A surface rich in methionine poses an awkward problem for a binder: it offers plenty of nonpolar area, but its flexible side chains present no sharply defined shape. The site considered here, on pyridoxamine 5-phosphate oxidase from Acetobacterium, set such a surface beside exposed backbone and a lysine, polar groups that are costly to bury without hydrogen-bonding partners.

The target sequence was: MNEVISYLNECGVFFISTVDGAKPKVRPFGFVMDYEGKLCICTSNKKPFFSQIKSNPSVEICSSKGAKWMRLQGNAVVCTTPESQAKALAVMPMLSGMYSVGDGSFEIIAIEDGIADFNTMTGEHHQVTL

The starting binder was a nanobody of 121 residues: QVQLQESGGGLVQAGGSLRLSCAASRSFLRHATFNWYRQPPGMQRELVATINSKGITNYADSVKGRFTISRDRARNTVYLQMNSLKPEDTGVYYCNAERINKDTQLVQSYWGQGTQVTVSS

All structures and outcomes described here were computed, and none was tested by experiment. Residues are numbered sequentially along each chain, without an antibody numbering scheme.

The nanobody began by engaging the target through CDR3. Its I100, K102 and V107 lay against the largely helical stretch from target M92 to M98, while T104, Q105 and L106 met the region around target V13, P28 to F31, and C42. The backbones of binder K102 and D103 hydrogen-bonded to target K47. A script made each variant from the best design so far, called the reference.

The first variant combined I100P and D103M. Binder I100 had rested on target M92, M94, L95 and M98, and the D103 backbone had bonded to target K47. The binder bearing both changes was predicted to stick far worse than the reference. It could not be placed reliably on the target, and the changes were dropped. Proline may have distorted the loop while removing nonpolar contact, but its effect could not be separated from that of D103M.

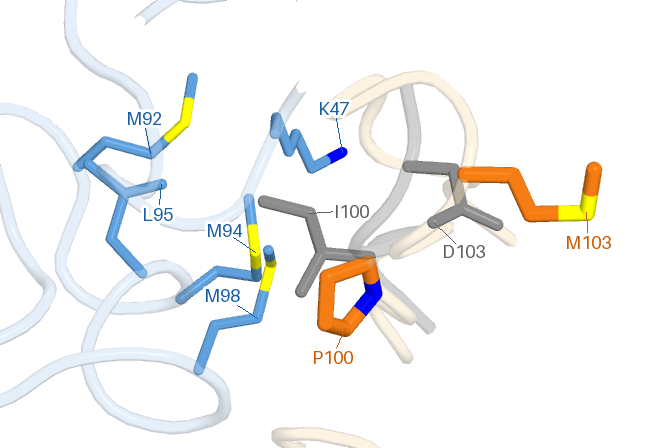
I100P and D103M are shown with target K47, M92, M94, L95 and M98, with old side chains in gray, new ones in orange and target residues in blue. Only one of the repeated predictions is pictured each time, with dashes for its possible hydrogen bonds; the text counts only contacts that most of the models share.

N101R replaced a CDR3 asparagine that only grazed target M98. The binder with this change was a weaker predicted hit than the reference and was set aside. No dependable binding geometry emerged, so contacts could not explain the loss; the asparagine may have helped to shape the loop.

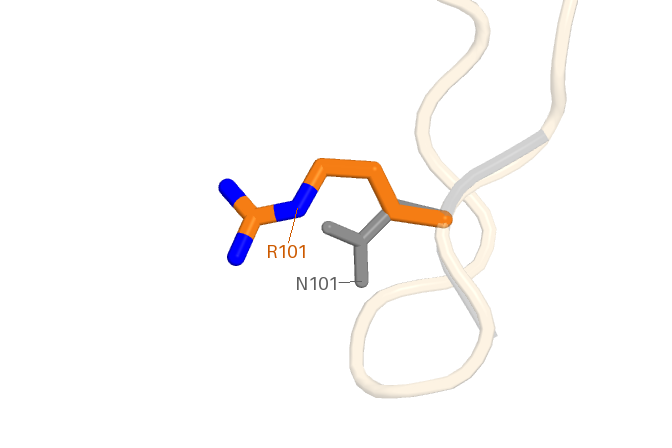
N101R is shown, with no target residue near enough to draw.

S53V and Q105Y came together. Binder S53, in CDR2, had no lasting contact, whereas Q105 lay on target F29 and G30 and hydrogen-bonded to the backbone of G30, F31 and C42. Following these changes, the binder was predicted to bind more strongly, and it became the reference. Y105 lay against target F29, C42, T43, L95, M98 and Y99 and hydrogen-bonded to K47 and Y99. Binder V53 brushed target G97, and L106 gained contact with target F29 and G30. A ring spanning both sides of the site, with its hydroxyl satisfied, was a plausible source of the gain, although neither change was tested alone.

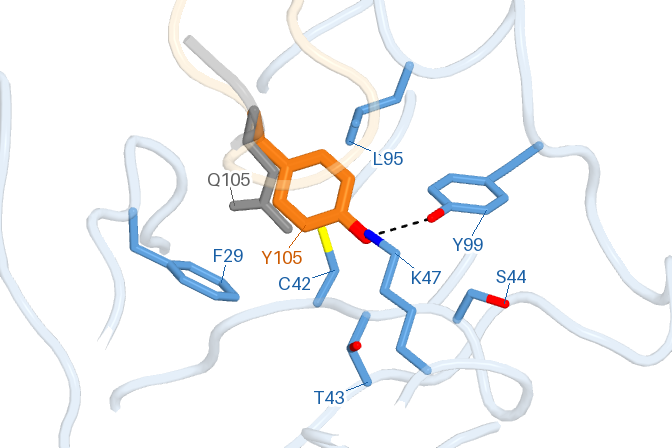
Q105Y is shown among target F29, C42, T43, S44, K47, L95 and Y99.

A32T enlarged a CDR1 alanine that had no persistent contact with the target. The computed verdict was improved binding, and the change was carried forward. T32 itself only skimmed target M94, but binder H31 now met target M98, and V53 settled on target M94 and G97. Binder K54 lost a hydrogen bond to the backbone of target S96. The threonine probably acted indirectly, by adjusting how CDR1 and CDR2 sat against the helix.

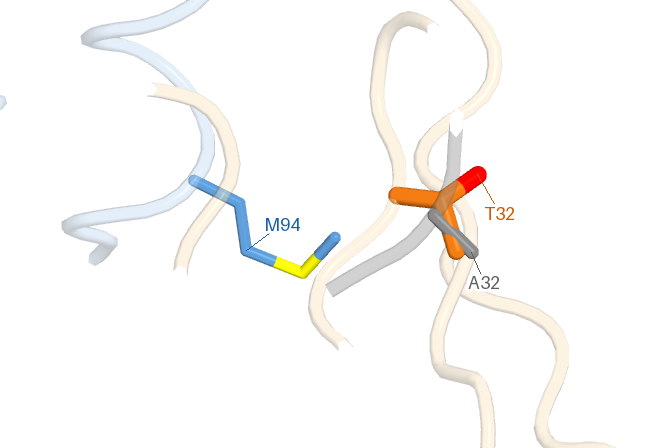
A32T is shown beside target M94.

H31V and D103E altered the histidine lying on target M98 and an aspartate that by now scarcely reached target K47. If the binder acquired both, the complex was expected to be less stable, so the reference stood. The E103 backbone bonded to K47, but V31 found no steady partner, binder V53 lost target M94 and G97, and binder K54 lost target S96. Loosening along the helix seemed to outweigh the added bond.

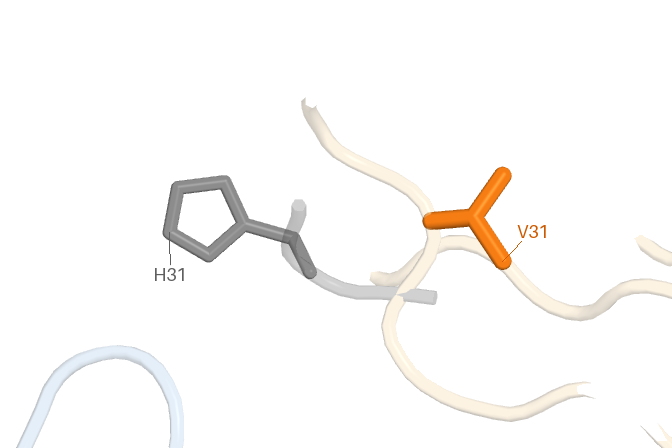
H31V is shown with the old binder laid onto the new pose and no target residue close enough to draw.

F28I changed a CDR1 phenylalanine that made no regular contact. The binder bearing it was predicted to stick about as well as the reference, which was retained. Isoleucine likewise stayed clear of the target, consistent with a position outside the interface.

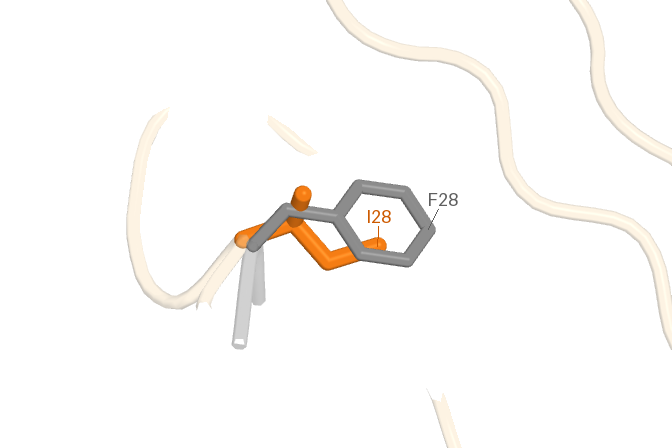
Binder F28I is shown, with no target residue within drawing distance.

T104S removed a methyl group from a residue that touched target P28 and shared a backbone-to-backbone hydrogen bond with target G30. The binder with serine was a comparable hit in the prediction, and the reference kept its threonine. Both interactions survived, suggesting that the methyl group added little.

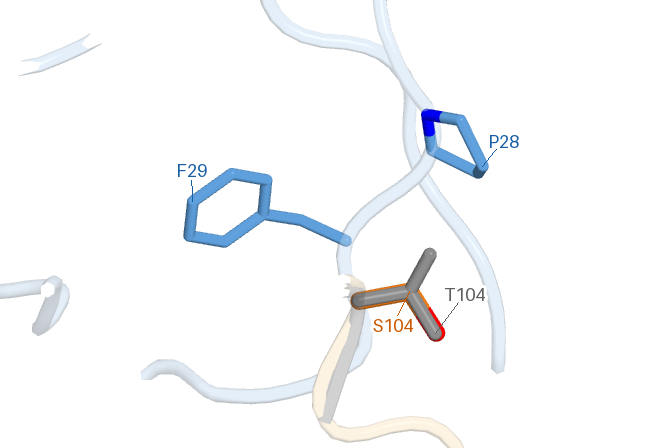
T104S is shown with target P28 and F29.

Y105V replaced the tyrosine that lay among target F29, C42, T43, L95, M98 and Y99 and bonded to K47 and Y99. Following this change, the binder was predicted to bind far more weakly, and tyrosine was kept. No credible bound arrangement was found. Valine presumably lacked the reach to span the site, and its side chain could form none of the hydrogen bonds made by tyrosine or glutamine.

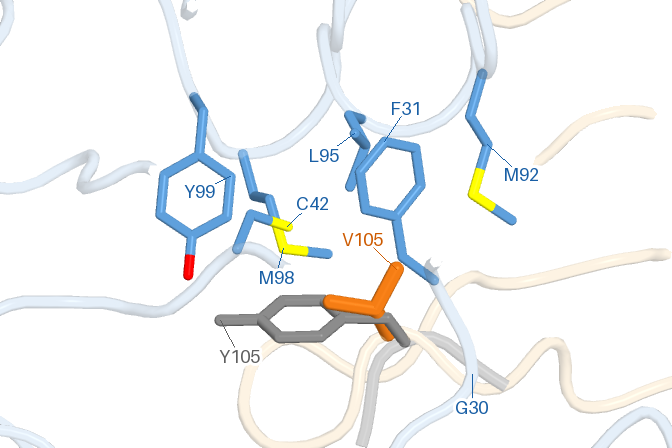
Y105V is shown among target G30, F31, C42, M92, L95, M98 and Y99.

D103E and T104S then reappeared alongside V107I. In the reference, D103 grazed target K47, T104 engaged target P28 and G30, and V107 rested on target M94. The verdict on predicted binding was an improvement, and all three changes entered the reference. The E103 backbone bonded to K47, S104 preserved the threonine's contacts, and I107 reached target M92 as well as M94. Fuller coverage of the methionines and the restored bond could each have helped, whereas T104S alone had been neutral.

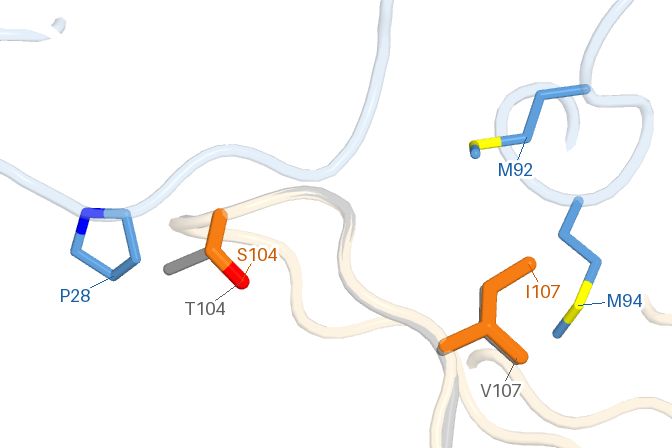
T104S and V107I are shown with target P28, M92 and M94.

Another variant combined H31V, R99L and I100M. Binder H31 had lain on target M98, R99 had brushed target M94, and I100 had contacted target M92, M94, L95 and M98. With these changes in place, the complex was expected to be less stable, and none was kept. V31 met M94 and G97 instead of M98, L99 remained marginal, and M100 lost M92. A flexible methionine may have fitted less snugly than branched isoleucine, though any of the three could have contributed.

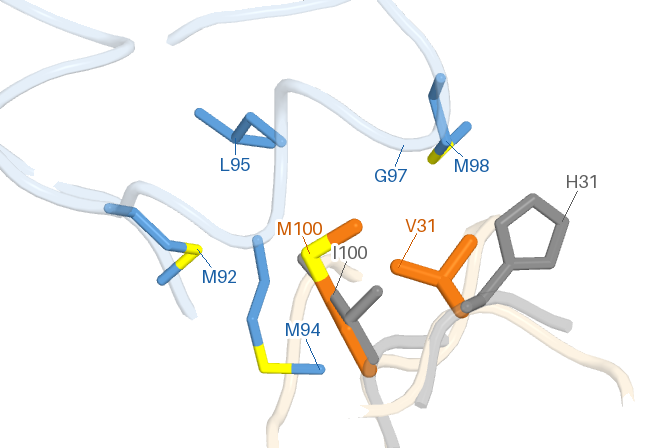
I100M and H31V are shown with target M92, M94, L95, G97 and M98.

R99L was next made alone, at the arginine that just reached target M94. The binder bearing it was predicted to stick less well than the reference, so arginine stayed. Leucine made the same glancing contact, leaving the loss unexplained by the interface. The change might therefore also have burdened the preceding variant.

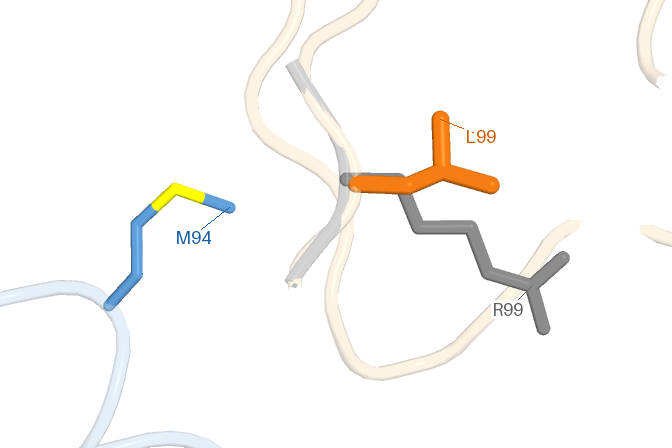
R99L is shown beside target M94.

I100Y put an aromatic ring in place of the isoleucine nestled among target M92, M94, L95 and M98. The binder with tyrosine here was a far weaker predicted hit and was discarded. Its position on the target could not be assigned with confidence. The ring was probably too bulky, or its hydroxyl too polar, for this patch.

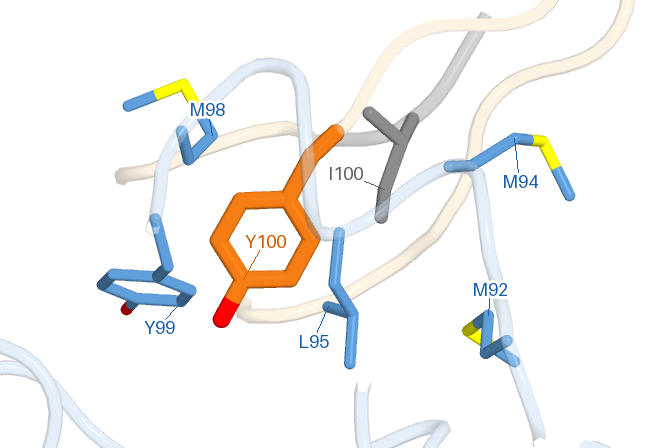
I100Y is shown among target M92, M94, L95, M98 and Y99.

H31V and I100M were then joined by T33D. Binder T33 had only skimmed target M94, while H31 touched target M98 and I100 occupied the methionine patch. Following the three changes, modelled binding was weaker, and the reference was unchanged. D33 lay against M94, V31 had no stable contact, and M100 again missed target M92. Binder K54 traded its packing against target S96 for a bond to that residue's backbone and contact with G97, while V53 lost M94 and E103 lost its bond to target K47. A carboxylate against methionine may have been unfavorable, but no single cause was isolated.

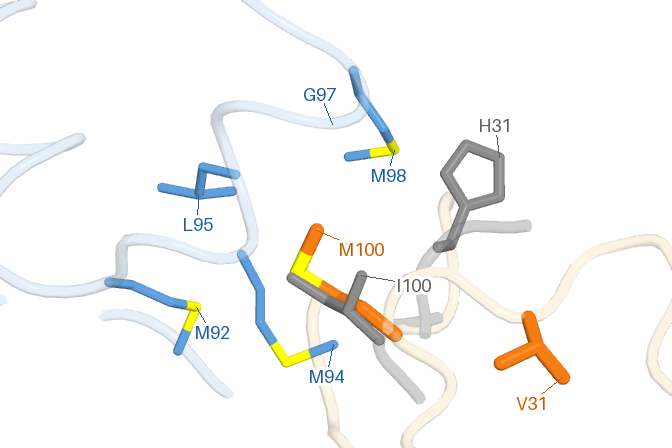
I100M and H31V are shown near target M92, M94, L95, G97 and M98.

V53A, S104T and I107K were made together. Binder V53 had covered target M94 and G97, S104 had engaged target P28 and G30, and I107 had lain on target M92 and M94. The computed verdict was greatly worsened binding, and the variant was dropped. T104 kept the serine's contacts, but A53 fell away and K107 scarcely reached M94. Binder I100 lost target L95, and Y105 lost a contact it had acquired with target F31, although H31 gained packing and a hydrogen bond at target G97. Shrinking one nonpolar side chain and charging another probably weakened the hold on the methionines.

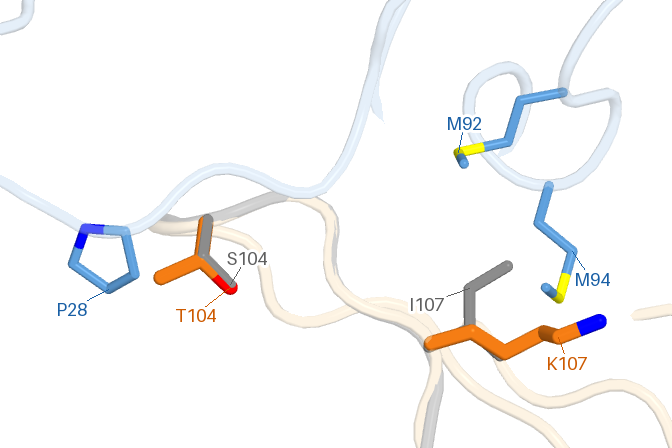
S104T and I107K are shown with target P28, M92 and M94.

T33M, I100V and I107L changed the threonine bordering target M94 and the two isoleucines lying on M92 and M94, of which I100 also met L95 and M98. If the binder took on all three, the complex was expected to be far less stable, so they were not adopted. M33 rested on M94, but V100 lost L95 and L107 lost M92. Binder Y105 gained a bond to the backbone of target S44 and lost target F31. Since all the new side chains were nonpolar, shape appeared to matter as well as hydrophobicity.

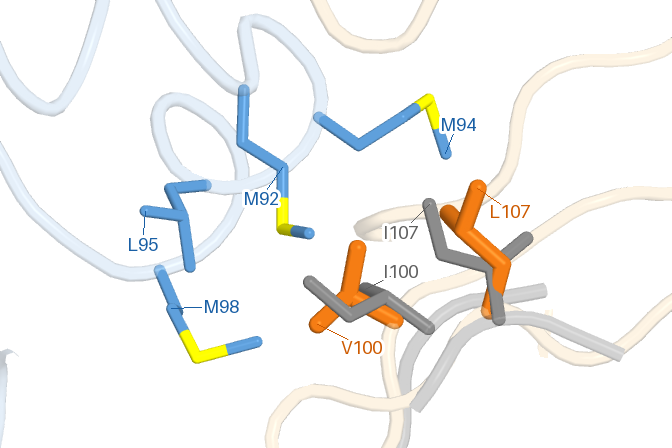
I100V and I107L are shown with target M92, M94, L95 and M98.

The best design overall carried A32T, S53V, D103E, T104S, Q105Y and V107I. It was predicted to bind far better than the starting nanobody, with moderate confidence in the modelled interface.

Its sequence was: QVQLQESGGGLVQAGGSLRLSCAASRSFLRHTTFNWYRQPPGMQRELVATINVKGITNYADSVKGRFTISRDRARNTVYLQMNSLKPEDTGVYYCNAERINKESYLIQSYWGQGTQVTVSS

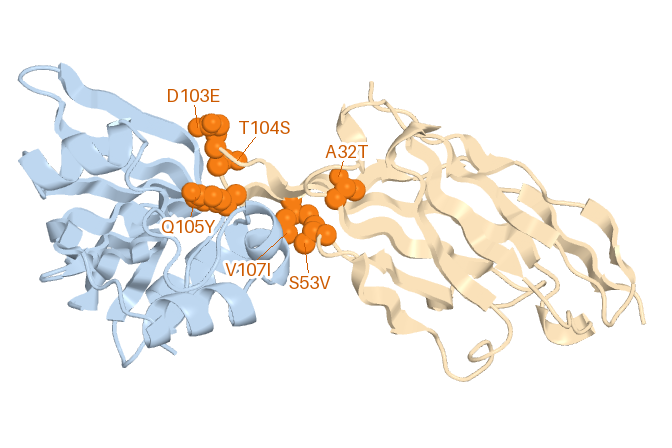
The whole final complex is shown with the target in pale blue, the binder in pale orange and side chains that differ from the start as orange spheres.

The predictions favored an interface carried by CDR3: tyrosine at 105 to bridge the target's strands and helix while bonding to its K47 and Y99, isoleucines at 100 and 107 against the methionines, and leucine at 106 over target V13, F29 and G30. Binder positions 102 to 104 supplied backbone hydrogen bonds, with either serine or threonine acceptable at 104. Binder H31 and V53 supported the contact along the helix, apparently helped by T32. The predictions disfavored valine at 105, tyrosine at 100, and the changes R99L and N101R, even though those two positions hardly touched the target. Variants that otherwise reshaped position 100, put valine at 31, or placed lysine or leucine at 107 also fared worse, though always in the company of other changes.